# Editing a nanobody against a Lachnospira nucleotidyltransferase domain

The target was a polymerase beta nucleotidyltransferase domain-containing protein from Lachnospira eligens, and the binder was a nanobody.

Target sequence: MSADKGAILNMKYNLPDRILREIVSFAKEHSITKIILFGSRARGTNTERSDIDIAVYGGDFDGFYWDVKEKTHSLLMFDIVQADVSISDELKEEIEKDGVVIYEKA

Starting nanobody: QVQLVESGGGLVQAGGSLRLSCAASGSIDSGDVMGWYRQAPGKERELVAAITGSGRTLYADSVKGRFTISRDNAKNTVYLQMNSLKPEDTAVYYCNFLRLILTDRGLEDYDYWGKGTPVTVSS

Backbone model:
Amino acid sequence: MSADKGAILNMKYNLPDRILREIVSFAKEHSITKIILFGSRARGTNTERSDIDIAVYGGDFDGFYWDVKEKTHSLLMFDIVQADVSISDELKEEIEKDGVVIYEKA
Amino acid sequence: QVQLVESGGGLVQAGGSLRLSCAASGSIDSGDVMGWYRQAPGKERELVAAITGSGRTLYADSVKGRFTISRDNAKNTVYLQMNSLKPEDTAVYYCNFLRLILTDRGLEDYDYWGKGTPVTVSS
């Protein structure tokens, strides 16, 4: 991937590269079908200390959840929502408005 | 698929201004990136500016302070306002649409390119 695409990827996902790679690895292991970044990082209004807010669809949610909480190399807090079960109308609207798909099973 | 149509290029005197437009056909979500690249004769294509659907921007150092990228999501159109133009800005300017998808097979990226619009800045 060219240096330009690396800078664009960082701009788009607004996540440290190691964290993004770890999330994708756990998603693959647990057959997650989609992950959407939401909240301040998706809007670009975050600080470096802001939480990482992700909505997770399909697969083994509990396995994915605990891998992220226990095994990621991150000092940042994760807000991990099981979005294919039950979420508030407010959160659903936020994801539709501002959400950025960061992982999708092919 | 995505099709891109650029306009606004031409001949301009050094110190002048041009505004490039690029209209995209198709659906653009907030995570997709649009931007401008340029290629001068004998040189590699280089990034000029990029913008996300949410308005986050990235500029090449050589154009910061002189060029402004903006985006109208309702029209699926991206603009490049080029001020204080220099002869070194002479190039063919290409609109780019970049869809980045992380999948279980890795990072998949899909580039779509316009045909390019020539910009010539004379002394």

All structures and changes in binding described here are computed predictions rather than measurements. Residues are numbered sequentially along each chain, without an antibody numbering scheme.

The starting design gathered its three binding loops, the CDRs, around the target's first helix. Binder Val33 in CDR1, Thr52 and Leu58 in CDR2, and Leu98 and Leu100 in CDR3 covered a hydrophobic patch made of target Ile8, Leu9 and Met11. CDR3 continued along the target's last strand, where binder Leu102 paired backbone to backbone with target Glu104.

Each candidate was made from, and compared with, the best design so far, called the parent sequence. Edits always refer to the binder.

## 1. Thr103Ile and Asp104Tyr

In CDR3, Thr103 rested against target Glu104 and Ala106, while Asp104 lay against Lys28 and Lys105 and hydrogen-bonded to Lys28 and Ala106. The result was a large predicted loss, with no reliable pose. Removing an acid from between lysines may have hurt, though the isoleucine could share the blame.

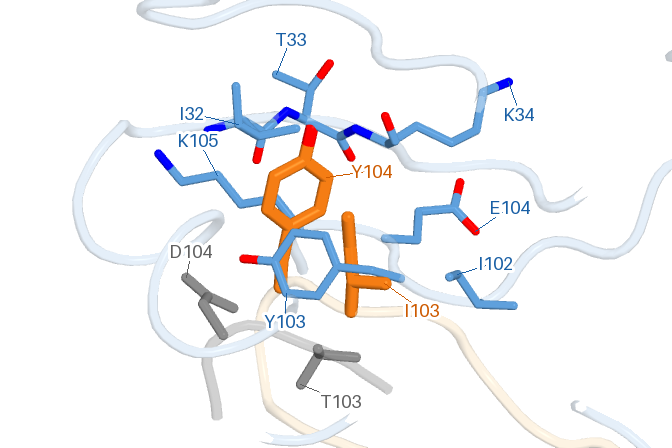
Asp104Tyr and Thr103Ile overlaid on the parent's pose near target Tyr103, Glu104 and Lys105, with old side chains gray, new ones orange and target residues blue. Dashes in these pictures mark polar contacts in a single prediction; the text counts only contacts that most of the models share.

## 2. Arg56Glu and Thr103Ile

Arg56 in CDR2 hydrogen-bonded to the backbone of target Met11 and touched Asn14 and Gly44; its edit was paired with the same change to Thr103. Predicted binding fell sharply, and the pose became uncertain. Glutamate cannot donate a hydrogen bond to a backbone carbonyl, but Thr103Ile, common to both losses, was also suspect.

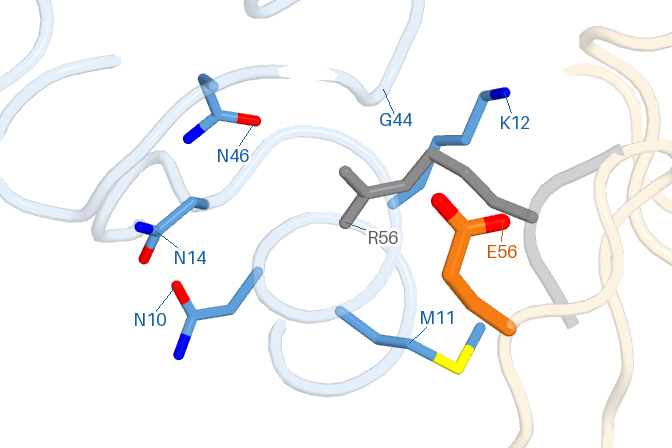
Arg56Glu beside target Met11, Asn14, Gly44 and Asn46.

## 3. Val33Gly, Ser54Arg and Asp111Arg

Val33 packed against target Ile8, Met11 and Lys12, Ser54 grazed Ala42 and Arg43, and Asp111 formed a salt bridge with Lys5. This candidate showed a predicted loss and no dependable pose. Glycine gives up hydrophobic packing, and the new arginines may have been repelled by the target's positive charges.

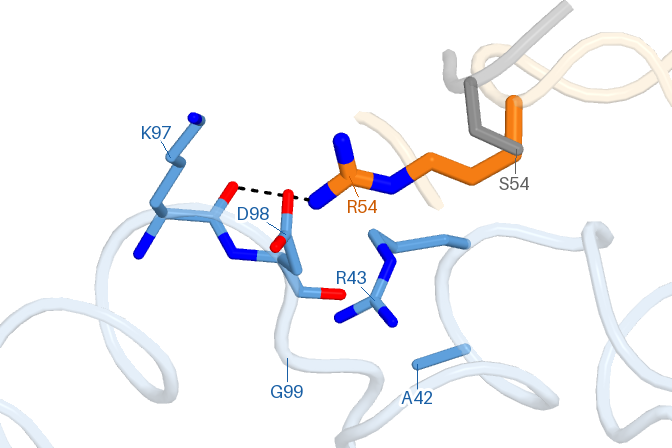
Ser54Arg near target Ala42, Arg43 and Asp98.

## 4. Asp32Arg and Leu98Phe

Asp32 in CDR1 had no lasting contact, and Leu98 in CDR3 leaned on target Ile8. A predicted loss followed. With no trustworthy pose the cause stayed open, although added positive charge might suit this lysine-rich helix poorly.

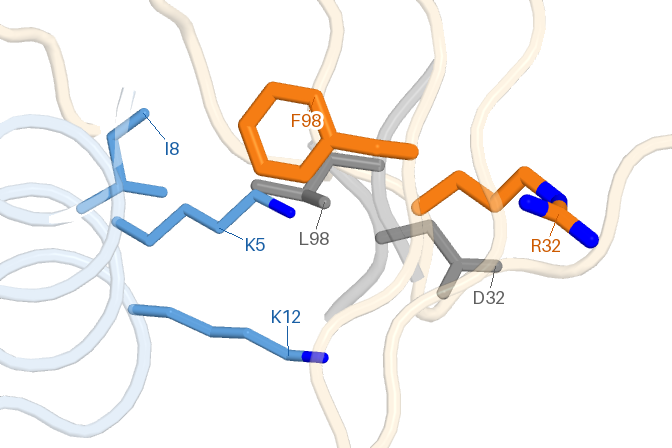
Leu98Phe and Asp32Arg near target Lys5, Ile8 and Lys12.

## 5. Asp32Tyr, Val33Pro and Asp104Leu

These edits replaced the unengaged Asp32, Val33 on the target's first helix, and Asp104 between target Lys28 and Lys105. The predicted loss was large, and the complex could not be placed with confidence. Proline may have distorted CDR1, and the candidate also shed negative charge against a positive surface.

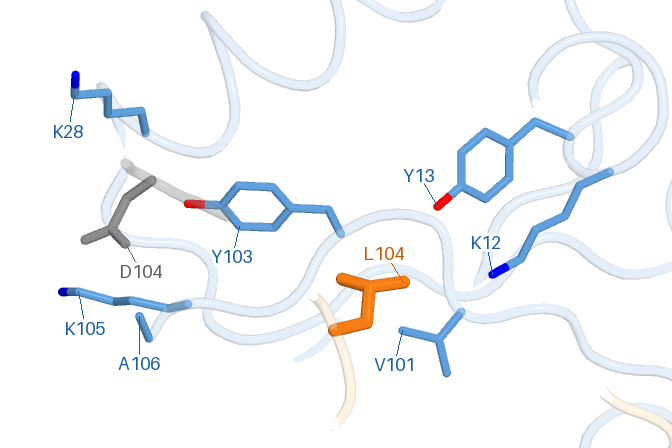
Asp104Leu overlaid on the parent's pose near target Lys28, Lys105 and Ala106.

## 6. Thr52Trp and Asp109Tyr

Thr52 sat against target Met11, and Asp109 in CDR3 was salt-bridged to target Lys5. Together the edits brought a large predicted loss, leaving no reliable pose. Tryptophan may be too bulky for the space beside Met11, while tyrosine cannot keep the salt bridge.

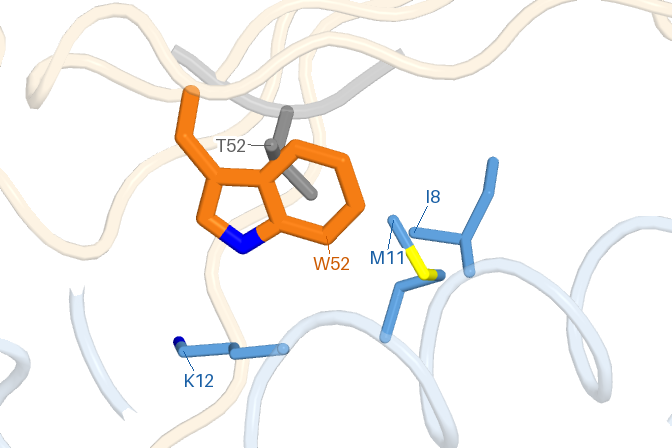
Thr52Trp beside target Ile8, Met11 and Lys12.

## 7. Asp32Gly, Leu100Phe and Asp104Val

Leu100 touched target Leu9, and its backbone hydrogen-bonded to Lys12 and Tyr13. It changed along with the contact-free Asp32 and with Asp104, next to target Lys105. The outcome was a predicted loss with an unresolved pose. Removal of the same acids as in candidate 5 was a possible cause.

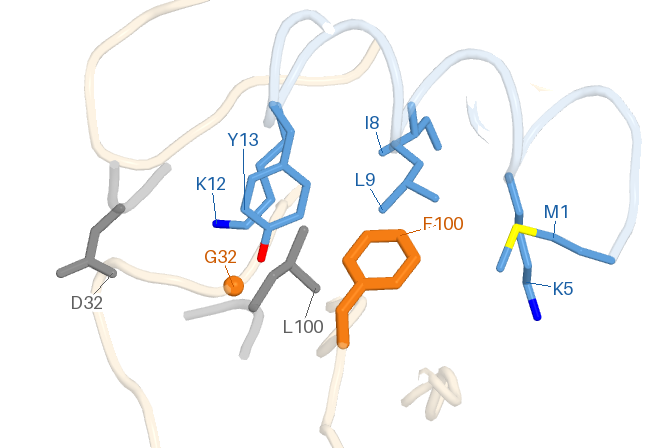
Leu100Phe and Asp32Gly near target Ile8, Leu9, Lys12 and Tyr13.

## 8. Arg56Tyr, Ile101Val and Leu102Ile

Arg56 bonded to the target's Met11 backbone, Ile101 only brushed Tyr13 and Glu104, and Leu102 nestled against Tyr13, Leu20 and Val24. Predicted binding was essentially unchanged. Binder Tyr56 hydrogen-bonded to target Asn14 and Asn46, perhaps making up for the lost backbone bond, and the conservative CDR3 edits preserved their contacts.

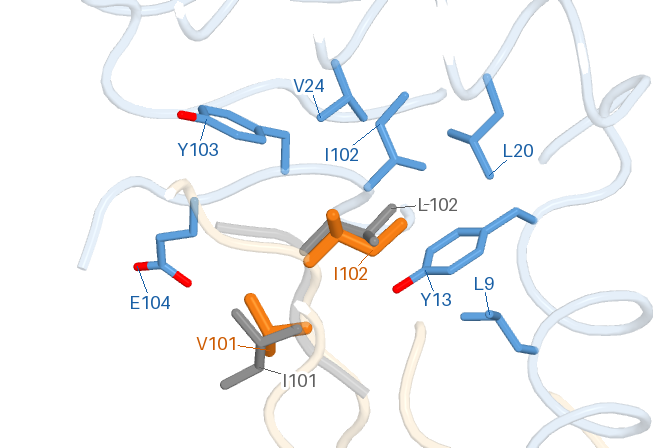
Leu102Ile and Ile101Val near target Tyr13, Leu20, Val24 and Glu104.

## 9. Thr52Phe, Ile101Val and Leu102Val

Here Thr52, the neighbor of target Met11, changed together with the lightly engaged Ile101 and the strand-pairing Leu102. This gave a predicted loss and no convincing pose. Ile101Val had just appeared in a neutral candidate, so a second large ring at position 52 seemed a likelier cause, though Leu102Val was not ruled out.

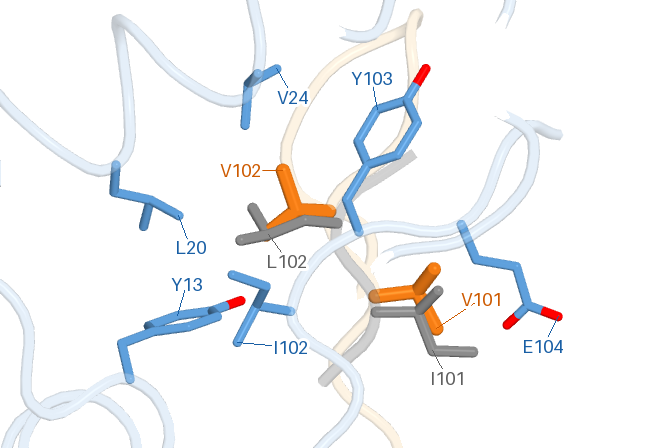
Leu102Val and Ile101Val near target Tyr13, Leu20 and Val24.

## 10. Ser30Asn, Thr57Gln and Asp104Trp

Ser30 in CDR1 hydrogen-bonded to the backbone of target Gly99, Thr57 in CDR2 skimmed Met11, and Asp104 lay by Lys28 and Lys105. The candidate came out as a predicted loss. Asn30 added a bond to the target's Lys97 backbone, but Trp104 lacked the Lys105 contact and the bond to Ala106, again suggesting that the acid was useful. Binder Asp111 also lost its salt bridge.

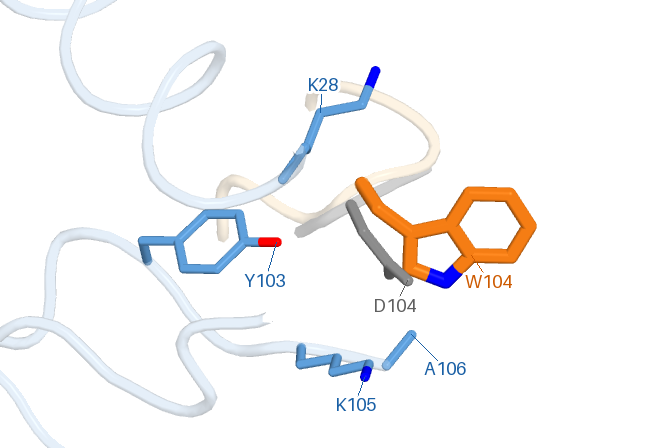
Asp104Trp near target Lys28, Tyr103, Lys105 and Ala106.

## 11. Gly31Gln, Leu98Tyr and Leu100Tyr

Gly31 made a backbone hydrogen bond to target Lys12, while Leu98 and Leu100 covered Ile8 and Leu9. The prediction held about level. Gln31 traded Lys12 for target Val100 and Val101, Tyr98 extended to Lys5, and Tyr100 added packing on Lys12 and Tyr13. The helix apparently had room for rings here, but broader contact brought no net benefit.

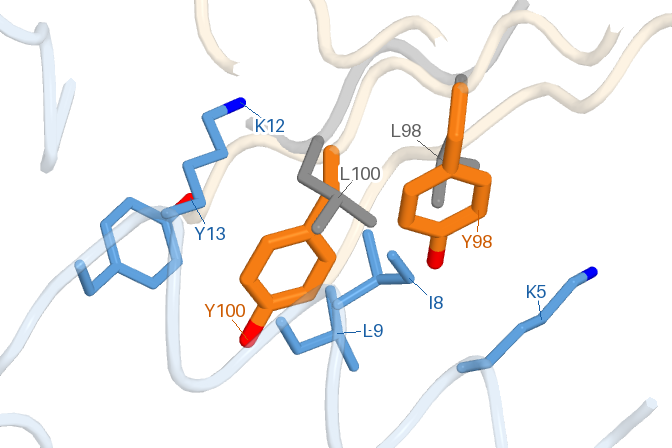
Leu100Tyr and Leu98Tyr along target Lys5, Ile8, Leu9, Lys12 and Tyr13.

## 12. Asp109Asn and Asp111Ser

Both CDR3 aspartates formed salt bridges with target Lys5. Replacing them made no real difference to predicted binding. Asn109 scarcely reached the lysine and Ser111 made no steady contact, so the bridges seemed dispensable, as exposed ion pairs often are. Their removal alone probably did not explain candidates 3 and 6.

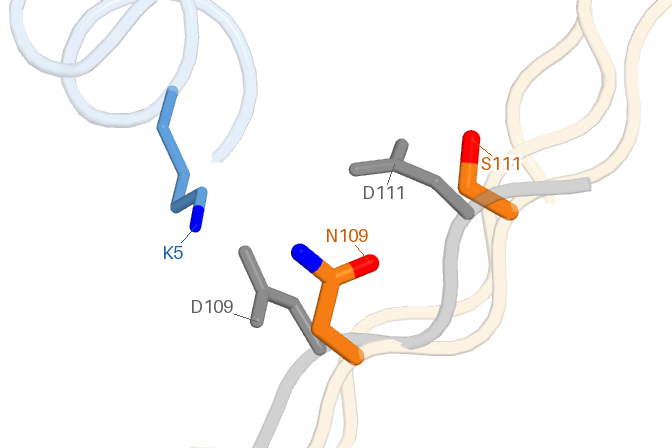
Asp109Asn and Asp111Ser near target Lys5.

## 13. Arg56Phe, Asp104Ser and Arg105Met

Arg56 bonded to the target's Met11 backbone, Asp104 lay against Lys28 and Lys105, and Arg105 in CDR3 just brushed Ala106. There was a predicted loss, without a dependable pose. Unlike arginine or tyrosine, phenylalanine has no side-chain hydrogen-bond donor, which may have mattered alongside the missing acid at 104.

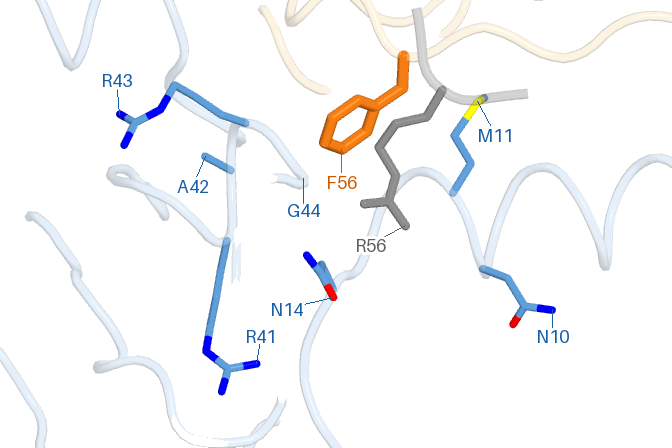
Arg56Phe near target Met11, Asn14, Arg41 and Gly44.

## 14. Ser30Phe and Ile51Ser

Ser30 hydrogen-bonded to the target's Gly99 backbone, and Ile51 in CDR2 had no steady contact. The pair produced a predicted gain and became the parent sequence.

Phe30 packed against target Asp98 and Val100, plausibly burying more surface than serine could. Ser51 made no contact but may have acted indirectly, since nearby Ser54 settled against target Arg43 and Arg56 bonded to Asn46. CDR3 loosened its contact with target Tyr13.

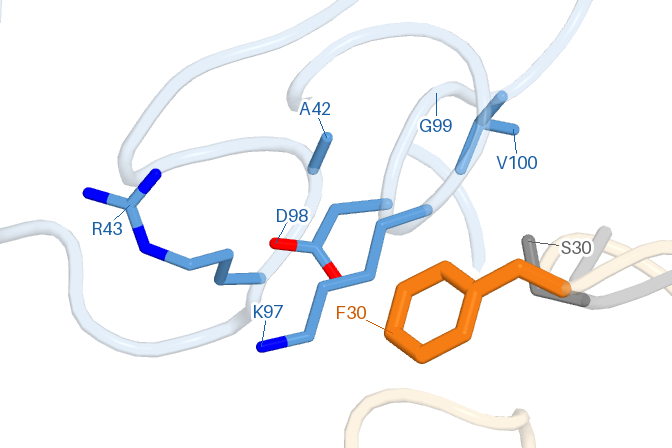
Ser30Phe beside target Asp98, Gly99 and Val100.

## 15. Thr52Val, Leu98Glu and Leu102Ala

In the new parent sequence, Thr52 touched target Met11 and Lys12, Leu98 touched Ile8, and Leu102 touched Val24 while pairing with the Glu104 backbone. The predicted gain was large, and all three edits were carried forward.

Val52 kept threonine's size and contacts, with a methyl in place of the hydroxyl that probably suited methionine better. Ala102 retained the Val24 contact and strand pairing, and neighboring Ile101 now packed on target Val101. Glu98 only grazed target Met1 and Ile8. No edit could be credited alone, but alanine's showing argued against lost bulk at 102 as the trouble in candidate 9.

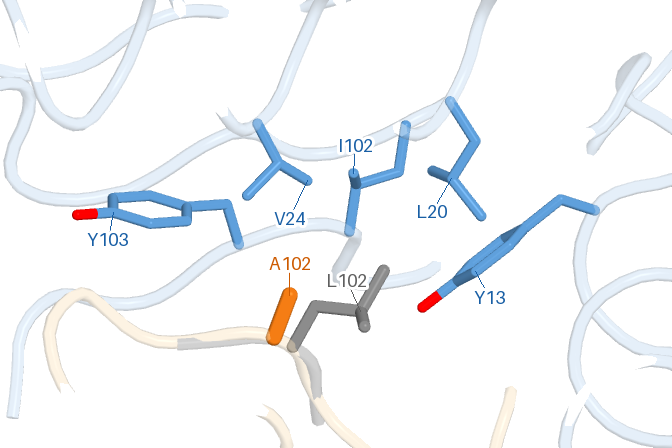
Leu102Ala near target Tyr13, Leu20, Val24 and Tyr103.

## 16. Thr57His, Asp104Glu and Leu107Tyr

Thr57 skimmed target Met11, Asp104 touched Lys105 and bonded to the Ala106 backbone, and Leu107 in CDR3 hardly reached Lys5 and Leu9. A further predicted gain made this candidate the parent sequence.

Binder Glu104 kept the charge and existing contacts, adding packing on target Ala106 and a backbone hydrogen bond to Tyr103. Tyr107 lay against target Lys5 and Leu9, while His57 stayed marginal. The longer reach at 104 and 107 may both have helped.

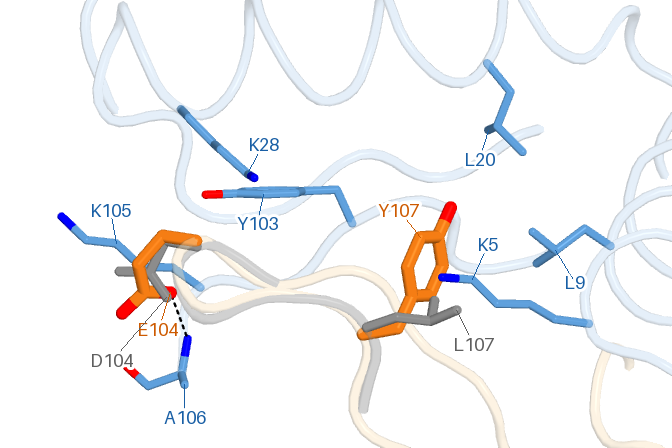
Asp104Glu and Leu107Tyr near target Lys5, Leu9, Tyr103, Lys105 and Ala106.

## 17. Val52Thr, Ser54Tyr and Glu104Gln

Val52 packed on target Met11 and Lys12, Ser54 on Arg43, and binder Glu104 on Lys105 and Ala106. These edits led to a large predicted loss.

Tyr54 made new contacts, including hydrogen bonds to the target's Met11 and Lys12 backbone, but binder Arg56 lost its bonds to Arg41 and Asn46, perhaps through crowding. Thr52 no longer touched target Lys12, and Gln104 kept its contacts without the charge. Any of these could have contributed.

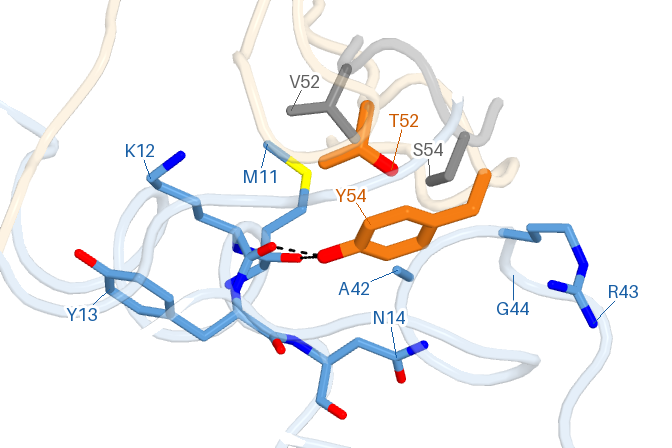
Ser54Tyr and Val52Thr near target Met11, Lys12, Asn14 and Arg43.

## 18. Ser54Pro, His57Tyr and Leu100Glu

Ser54 touched target Arg43, His57 grazed Met11, and Leu100 packed across Lys5, Ile8 and Leu9. Again the predicted loss was large, and the pose shifted.

Glu100 gave up that packing for a backbone bond to target Lys12, suggesting that a charge fits the hydrophobic patch poorly. Pro54 still touched Arg43 but may have strained CDR2, and Tyr57 made no steady contact.

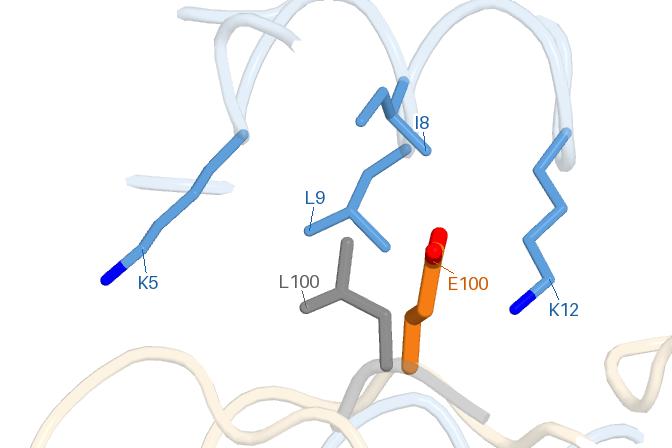
Leu100Glu near target Lys5, Ile8, Leu9 and Lys12.

## The best design and what the target favors

Candidate 16 was the best overall, with a confidently modelled interface and a large predicted gain over the start. It carried Ser30Phe, Ile51Ser, Thr52Val, Thr57His, Leu98Glu, Leu102Ala, Asp104Glu and Leu107Tyr.

Final sequence: QVQLVESGGGLVQAGGSLRLSCAASGSIDFGDVMGWYRQAPGKERELVAASVGSGRHLYADSVKGRFTISRDNAKNTVYLQMNSLKPEDTAVYYCNFERLIATERGYEDYDYWGKGTPVTVSS

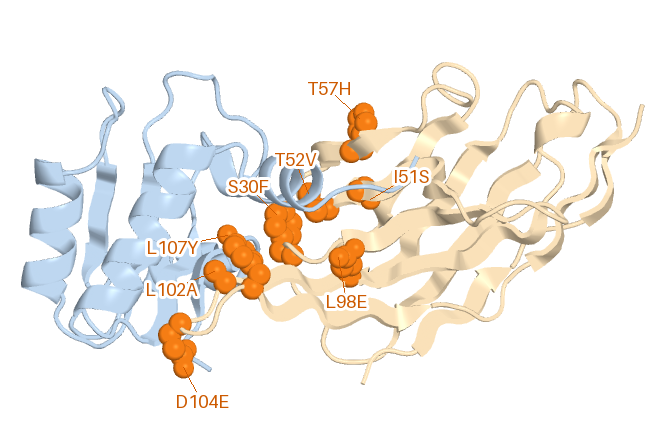
The final complex, with the target pale blue, the binder pale orange and side chains that differ from the start as orange spheres.

Because edits came in groups, individual preferences remain inferences. On the target's first helix, the predictions favored compact hydrophobic residues around Met11, namely binder Val33, Ala50, Val52 and Leu58, with Leu100 and Tyr107 covering the Leu9 side. They also favored phenylalanine at binder position 30 against target Val100, a small serine at 54, and a hydrogen-bond donor such as arginine at 56.

Along the target's last strand, the predictions favored backbone pairing through binder position 102, where alanine sufficed, and an acid at 104 near target Lys105. The salt bridges to target Lys5 appeared optional.

The changes to avoid, each seen only in candidates with predicted losses, were large rings at binder position 52, glycine or proline at 33, glutamate at 100, isoleucine at 103, uncharged residues at 104, and the replacements tried for Asp32 and Ser54.